Mutating a nanobody against a Paenibacillus MarR regulator

The target was a MarR family transcriptional regulator from Paenibacillus: MTEPNFDKCLYFTVSKLNRTITRIAEEEFSRIGLSPTYAFLLMLVNSTPGITPTELSEKLFVTPSTITRFLDKLEGKGLVRRKGEGKRICVHPTEASAAMQAKLDDAWDALCPRYFELFGEEMCRELSNVAKAAAEKAK

The starting binder was a nanobody (VHH): DVQLVESGGGVVQPGGSLRLSCVASGYTDDIYSMGWYRQAPGKEREKVAHILNSGNANYADSAKGRFTISRDESKNTVYLQMNSLRPEDTAAYYCRARSLLYLFEYWGQGTLVTVSS

Modelled complex:
């Protein structure tokens, strides 16, 4: 081998794993016309009506400006509604988002068996735990 | 991790009722939904009902109109009220919990429901 071996490079190994994990999630959520991040955001709103953009930013690990952009898009699709409630903005589901709940649940439920088939249950647990611990160290 | 313990199974006559309970303990803060599945002998496990933290419930066609899923104020206990029971409802009933933050599902040990005259 005349070239560097990237199999031990953290950047490339994590990137390679992320591409596989993302592809599978995109395949399952494409059936409902949403990318995985938008689908998870909508699932949080359906599960916790009145959730704030700050709470969404924290749970999804994205910036407040990114959450605003995502909420603008979902609100434009009629899937969420923002409402001022005192000193804060609260995000609520709509009839359209509630109607999607069964499809969202089905897509989410399909992820676990696909990842378990590919990696095995034990490896999935280990990867999630290590990634969570590493992300906490990185703030 | 989350531990799930079911109770409330038993033997009833057709047309009878049972109320199943599932208590979640351990690391429950991230539970997205809780629900009930069942498995009759020789058959695959099938969804019966599930419920979100909002209280929004979803039912399999076989359960609609006869079964009601609910949860207590702590959101750590979920119930399945089963009315108008039929022999085809005979199965082991399993509680399931799921977290959005983990791709893992948690299962209880199951509670047996037998509907026979």
């Amino acid at each position: 081998m005349t070239e560097p071996n990237f199999d031990k490079c953290l950047y490339f190994t994590v990137s390679k794993l992320n591409r596989t994990i993302t592809r599978i999630a995109e395949e399952e959520f494409s059936r409902i016309g949403l990318s995985p991040t938008y689908a998870f955001l909508l699932m949080l709103v359906n599960s916790t009506p009145g959730i704030t953009p700050t709470e969404l930013s924290e749970k999804l690990f994205v910036t407040p400006s990114t959450i605003t952009r995502f909420l603008d898009k979902l609100e434009g699709k009629g899937l969420v509604r923002r409402k001022g409630e005192g000193k804060r903005i609260c995000v609520h589901p709509t009839e359209a988002s509630a109607a999607m709940q069964a499809k969202l649940d089905d897509a989410w439920d399909a992820l676990c068996p696909r990842y378990f088939e590919l990696f095995g249950e034990e490896m999935c647990r280990e990867l999630s735990n290590v990634a969570k611990a590493a992300a906490e160290k990185a703030k | 991790d989350v531990q799930l313990v079911e109770s409330g199974g038993g033997v009833v006559q057709p047309g009878g009722s049972l109320r199943l309970s599932c208590v979640a303990s351990g690391y429950t803060d991230d539970i997205y939904s809780m629900g009930w599945y069942r498995q009759a002998p020789g058959k695959e496990r099938e969804k019966v009902a599930h419920i979100l933290n909002s209280g929004n419930a979803n039912y399999a066609d076989s359960a609609k109109g006869r079964f009601t899923i609910s949860r207590d104020e702590s959101k750590n206990t979920v119930y399945l009220q089963m009315n108008s029971l039929r022999p085809e409802d005979t199965a082991a009933y399993y509680c399931r919990a799921r977290s959005l933050l983990y791709l893992f599902e948690y299962w209880g040990q199951g509670t047996l429901v037998t509907v026979s005259s």

The site was mostly helical. The target offered hydrophobic side chains (Phe40, Met43, Leu44, Trp108), a polar edge (Ser47, Gln101) near loop residue Pro49, and the acidic Asp105 and Asp109. Residues are numbered sequentially along each chain, not by an antibody scheme. All structures and outcomes here were computed, and none was checked by experiment.

Each mutant was made from, and compared with, the best design so far, called the template.

1. Predicted annotation for L101W: affinity-neutral. In the binder's CDR3, Leu101 had only grazed the target's Lys59, whereas tryptophan lay against Leu44, Lys59 and Leu60. The extra contact brought no evident benefit, and the template kept leucine.

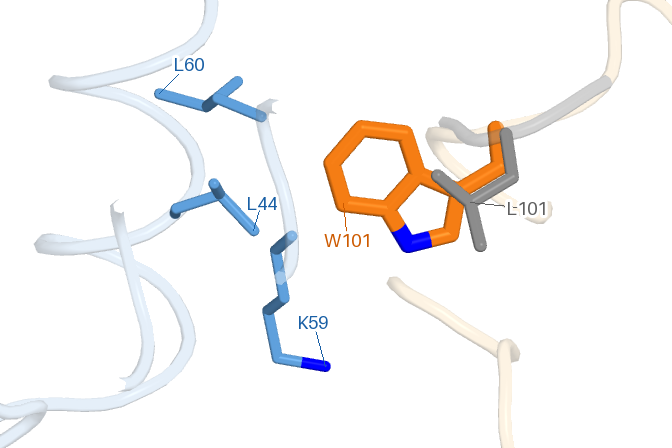
L101W beside target Leu44, Lys59 and Leu60, with the old side chain gray, the new one orange and target residues blue. In every panel, a dashed line is a polar contact in that particular model; some don't hold up in repeat predictions, and the text doesn't count them.

2. Given N56I, the binder was expected to bind the target better. Asn56 in CDR2 had no lasting partner, but isoleucine settled against the target's Asn46, Ala98 and Gln101, plausibly covering their nonpolar carbons. Binder Asn58 also reached target Ala102 and Asp105, while binder Tyr32 lost its hydrogen bond to that aspartate. This mutant became the template.

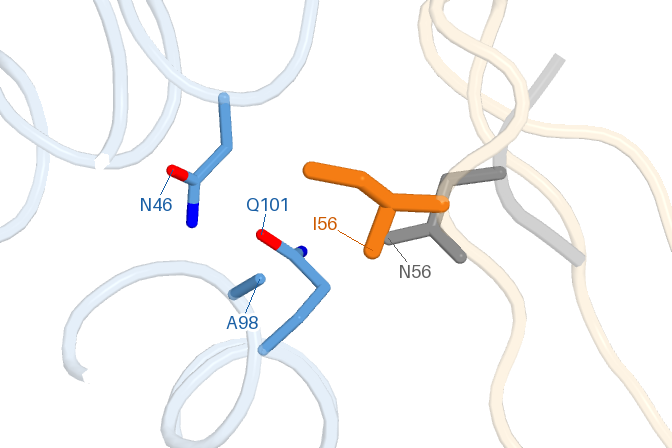
N56I with target Asn46, Ala98 and Gln101.

3. The bottom line on S99E was improved predicted binding. Ser99 in CDR3 had brushed the target's Trp108, and glutamate made no stable contact, so any benefit was probably indirect. Binder His50 picked up a hydrogen bond to target Asp105, and binder Leu101 met Phe40 and Met43. Meanwhile, the binder's Asn58 let go of Asp105 and its Arg98 left Trp108. The mutation was carried forward.

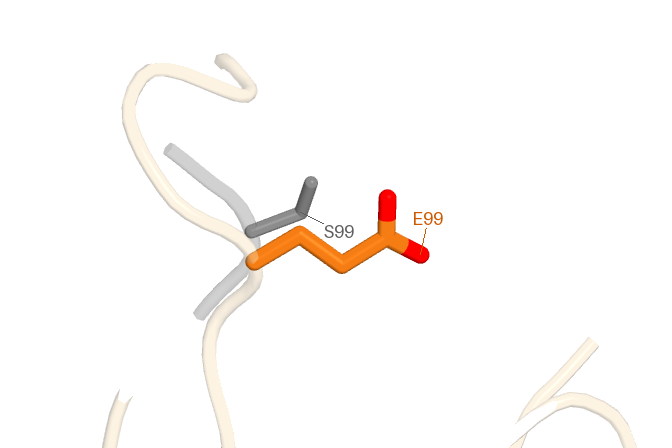
S99E, with no target residue near enough to draw.

4. E105S was predicted to be affinity-neutral. The binder's Glu105 in CDR3 had sat near the target's like-charged Asp109, and serine removed that pairing without finding a partner. Binder Tyr32 also lost touch with target Met43. Any relief from repulsion was apparently small or offset, and the template stood.

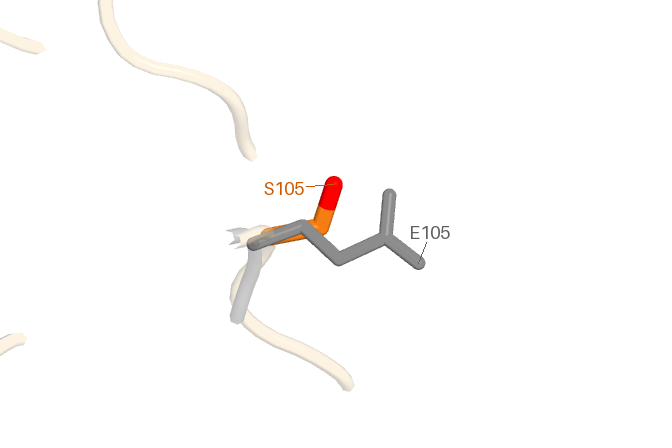
E105S, with no target residue within drawing range.

5. With S54Y, the binder was expected to bind far worse. Ser54 in CDR2 had hydrogen-bonded to the backbone of the target's Asn46 while nestling against Ser47 and Pro49. The tyrosine mutant could not be placed reliably on the target, perhaps because the ring was too bulky for this corner. Serine stayed.

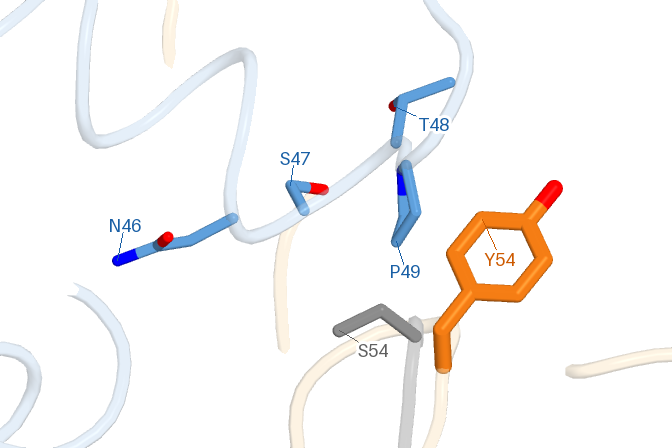
S54Y with target Asn46, Ser47, Thr48 and Pro49.

6. For N58D, the prediction came down to unaffected binding. Asparagine and the similarly shaped aspartate both rested on the target's Ala102, so this CDR2 position seemed to tolerate the charge. The template was unchanged.

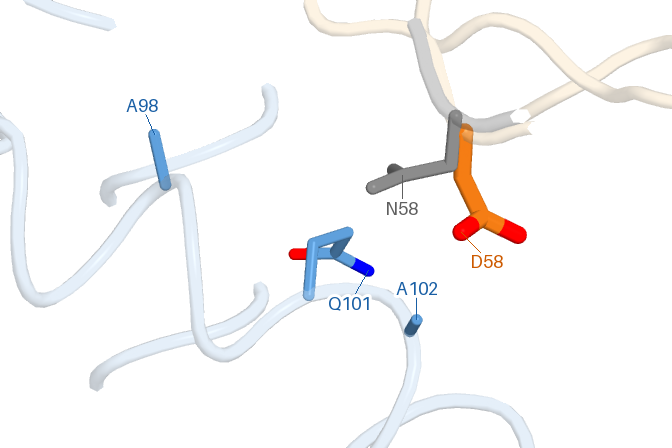
N58D with target Ala98, Gln101 and Ala102.

7. S54R/I56V/N58D was annotated as strongly affinity-reducing in the model. These CDR2 positions had contacted the target's Asn46, Ser47, Pro49, Ala98, Gln101 and Ala102, but the mutant had no trustworthy binding mode and was dropped. N58D alone had been neutral. Replacing Ser54 was a plausible cause, though its effect could not be separated from that of shortening Ile56.

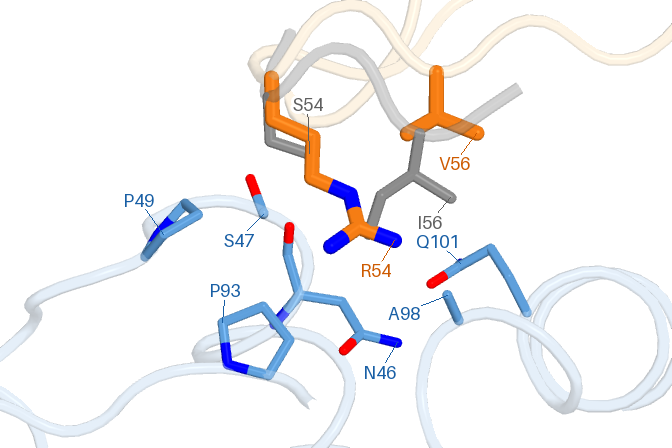
S54R and I56V with target Asn46, Ser47, Pro49, Pro93, Ala98 and Gln101.

8. A binder carrying L103W was predicted to bind worse. Leu103 in CDR3 had sat among the target's Trp108, Cys112, Tyr115, Phe116 and Cys124. Tryptophan left Trp108, reached Arg125, and hydrogen-bonded to Ser128 and the Cys124 backbone. Despite gains elsewhere, binder Leu101 lost target Met43 and Trp108, suggesting that the larger ring displaced the loop. Leucine was retained.

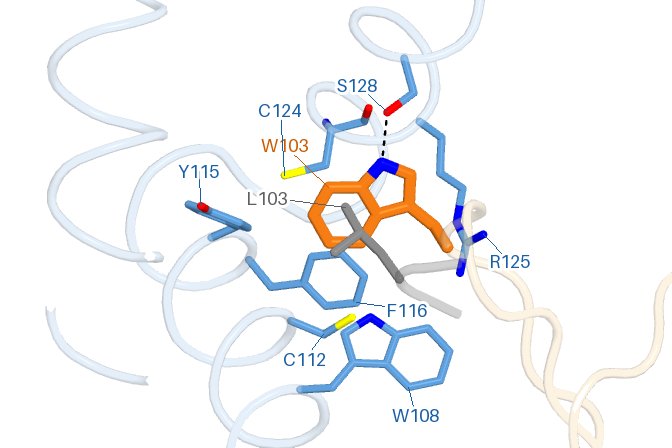
L103W with target Trp108, Cys112, Tyr115, Phe116, Cys124, Arg125 and Ser128.

9. The verdict on S54Q was much poorer predicted binding. No dependable complex emerged, and the mutant was discarded. Glutamine can donate hydrogen bonds, but it was probably too long to copy serine's close approach to the backbone of target Asn46.

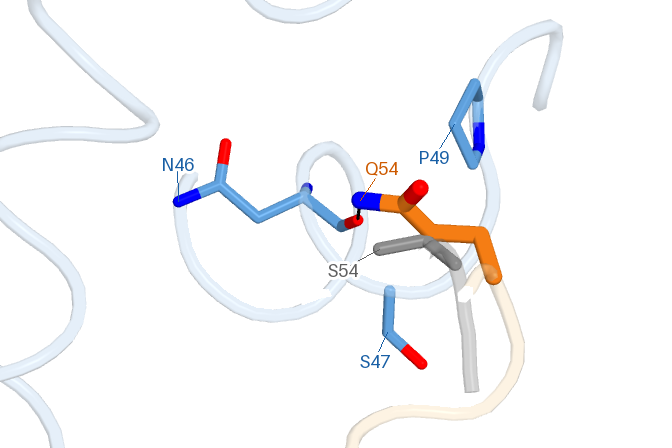
S54Q with target Asn46, Ser47 and Pro49.

10. Y32D/F104I/E105S was predicted to be affinity-enhancing. In CDR1, Tyr32 had contacted the target's Met43, Ser47 and Gln101, whereas aspartate only skimmed Ser47. In CDR3, Phe104 had leaned on target Phe116, Glu121 and Arg125, while the new Ile104 and Ser105 merely brushed Trp108. The binder shifted: its framework Tyr37 hydrogen-bonded to target Asp109, its Ser54 paired backbones with Ser47, and its Arg98 traded a salt bridge with Asp109 for contact with Trp108. The new seating may explain the gain, but no single mutation could be credited, and E105S alone had been neutral. All three entered the template.

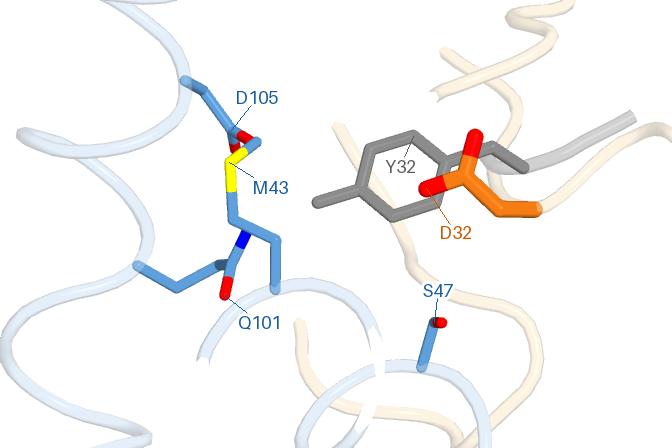
Y32D with target Met43, Ser47, Gln101 and Asp105.

11. Given E99R, the binder was expected to bind no differently. Both side chains made only glancing contact with the target's Trp108, although binder Leu103 gained Tyr115. The tolerated reversal suggested that a negative charge was not essential at this CDR3 position. The template kept glutamate.

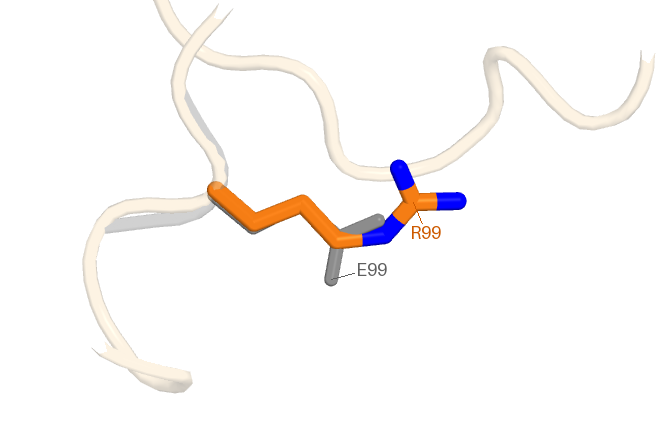
E99R, with no target residue close enough to show.

12. The bottom line on R98E was far poorer predicted binding. Arg98 in CDR3 had formed a salt bridge with the target's Asp105 and lain against Trp108. The glutamate mutant yielded no credible complex, consistent with attraction turning into repulsion on an acidic surface. Arginine stayed.

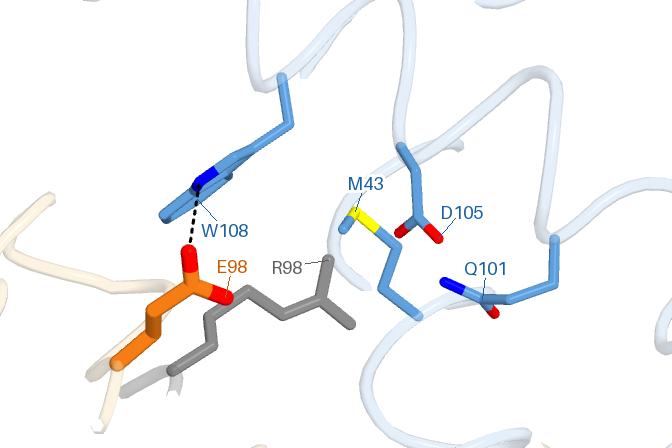
R98E with target Met43, Gln101, Asp105 and Trp108.

13. The computed annotation for N58L was affinity-neutral. In this template, Asn58 touched the target's Ala102 and hydrogen-bonded to Asp105. Leucine gave up that bond, kept Ala102 and added Gln101, while binder Ile56 lost target Ala98. The exchanges apparently balanced, and the mutation was not adopted.

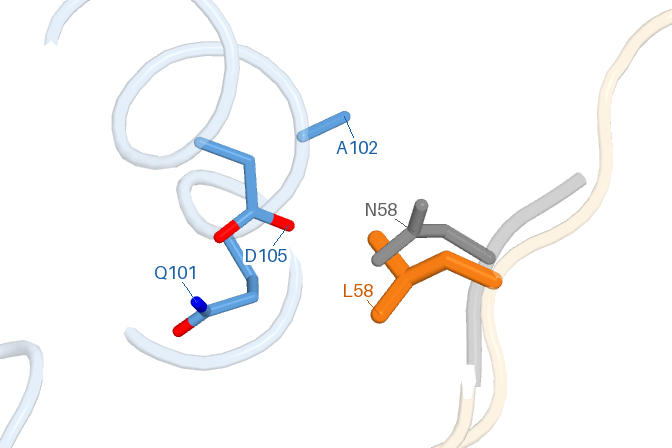
N58L with target Gln101, Ala102 and Asp105.

14. With S54L/L103I/S105A, the binder was expected to bind much worse. The mutations removed Ser54's hydroxyl from beside target Asn46, reshaped Leu103 against Trp108 and Leu111, and trimmed the peripheral Ser105. The mutant could not be positioned with any certainty and was set aside. Earlier results made position 54 a suspect, but did not isolate it here.

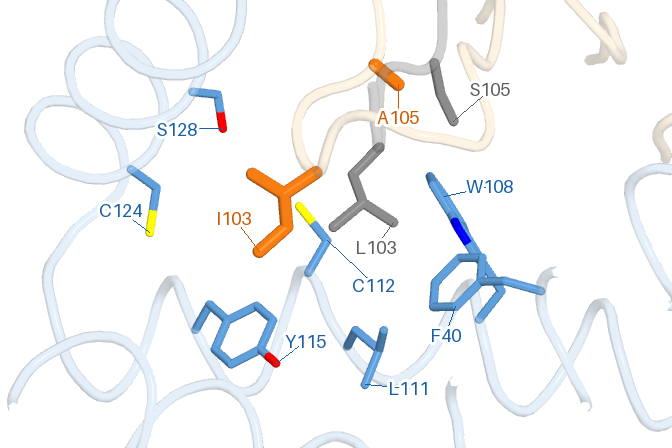
L103I and S105A with target Phe40, Trp108, Leu111, Cys112, Tyr115, Cys124 and Ser128.

15. For S54A, the prediction came down to poorer binding. Alanine still fitted against the target's Ser47 and Pro49, but the hydrogen bonds to the Asn46 and Ser47 backbones were gone. New salt bridges from binder Asp30 and Glu99 to target Lys132 did not make up the loss. Alanine cost less than tyrosine or glutamine had, suggesting that both small size and the hydroxyl mattered. Serine was kept.

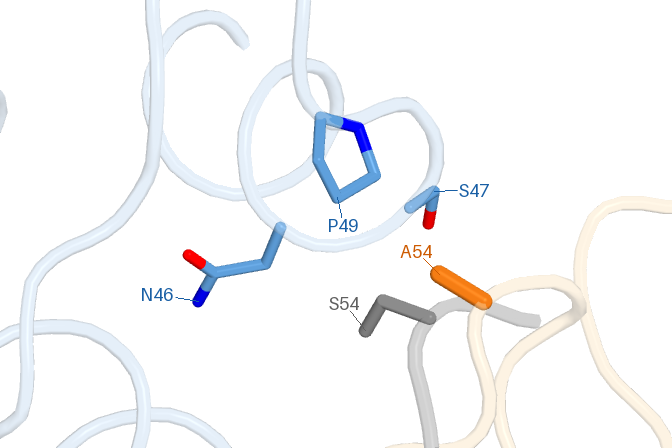
S54A with target Asn46, Ser47 and Pro49.

16. R98T was predicted to be strongly affinity-reducing. Threonine preserved contact with the target's Trp108 but lost the salt bridge to Asp105. Even without an added negative charge the penalty was large, which pointed to the value of arginine's charge and reach. The template stood.

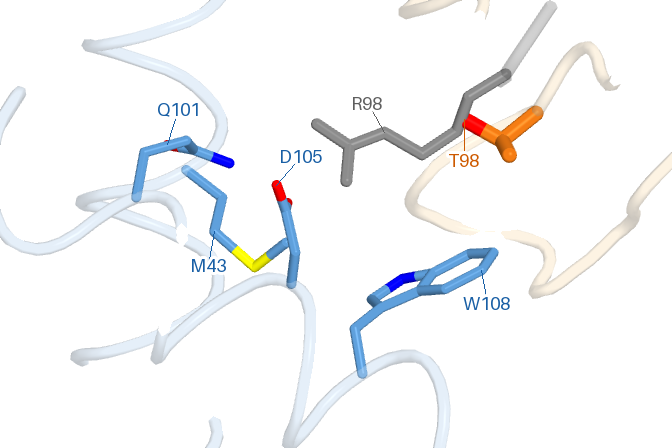
R98T with target Met43, Gln101, Asp105 and Trp108.

17. A binder carrying L52E was expected to bind far worse. Leu52 in CDR2 had fitted against the target's Asn46, Ser47 and Gln101. Glutamate hydrogen-bonded to Gln101 but abandoned the other two and brought its charge close to Asp105. Lost packing and repulsion probably outweighed the new bond, and leucine remained.

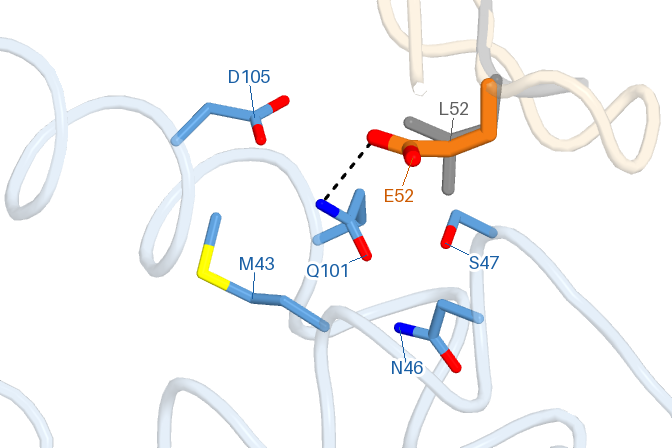
L52E with target Met43, Asn46, Ser47, Gln101 and Asp105.

18. The verdict on L52Y/S54Y/L100I was much poorer predicted binding. Tyr52 hydrogen-bonded to the target's Gln101 and Asp105, but binder His50 lost its own bond to that aspartate. Tyr54 stayed against target Asn46, Ser47 and Pro49 without serine's hydrogen bonds. In CDR3, Ile100 kept a backbone bond to target Trp108 and contact with Phe40 and Met43, but no longer packed against Leu44 or Trp108. S54Y alone had been very damaging in an earlier template, so the other mutations could not be judged. None was kept.

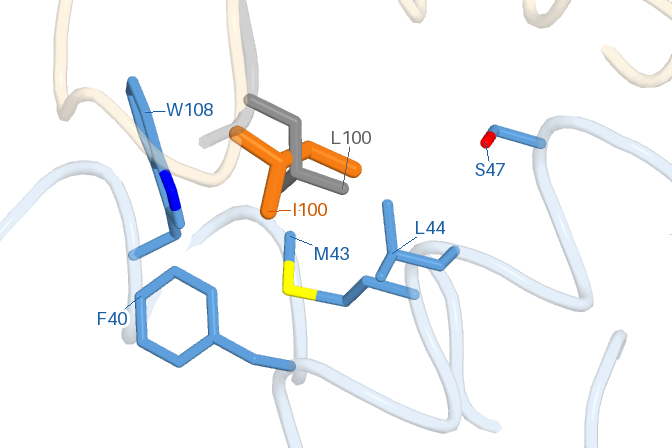
L100I with target Phe40, Met43, Leu44, Ser47 and Trp108.

The best design was mutant 10, carrying Y32D/N56I/S99E/F104I/E105S. It was predicted to bind far better than the starting nanobody, through a confidently modelled interface.

Its sequence was: DVQLVESGGGVVQPGGSLRLSCVASGYTDDIDSMGWYRQAPGKEREKVAHILNSGIANYADSAKGRFTISRDESKNTVYLQMNSLRPEDTAAYYCRARELLYLISYWGQGTLVTVSS

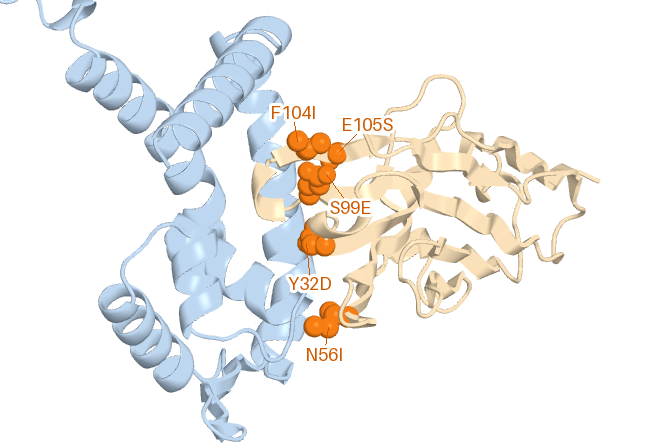
The final complex, with the target pale blue, the binder pale orange and the side chains that differ from the start as orange spheres.

In CDR2, the predictions favored a small hydrogen-bonding serine at binder position 54, beside the target's Asn46, Ser47 and Pro49. They favored aliphatic side chains on either side of it, Leu52 and Ile56, both covering target Asn46 and Gln101.

The target's acidic patch was best served by positive charges and hydrogen-bond donors. The binder's Arg98 and His50 engaged Asp105, its Arg96 and Tyr37 engaged Asp109, and its Lys47 engaged Asp106, though of these only Arg98 was probed by mutation. On the hydrophobic surface, binder Leu100 covered Phe40, Met43, Leu44 and Trp108, flanked by Leu101 and Leu103.

Binder positions 58, 99, 101 and 105 tolerated substitution. The predictions argued against replacing Ser54 or Arg98, placing an acid at position 52 near target Asp105, or enlarging Leu103 to tryptophan.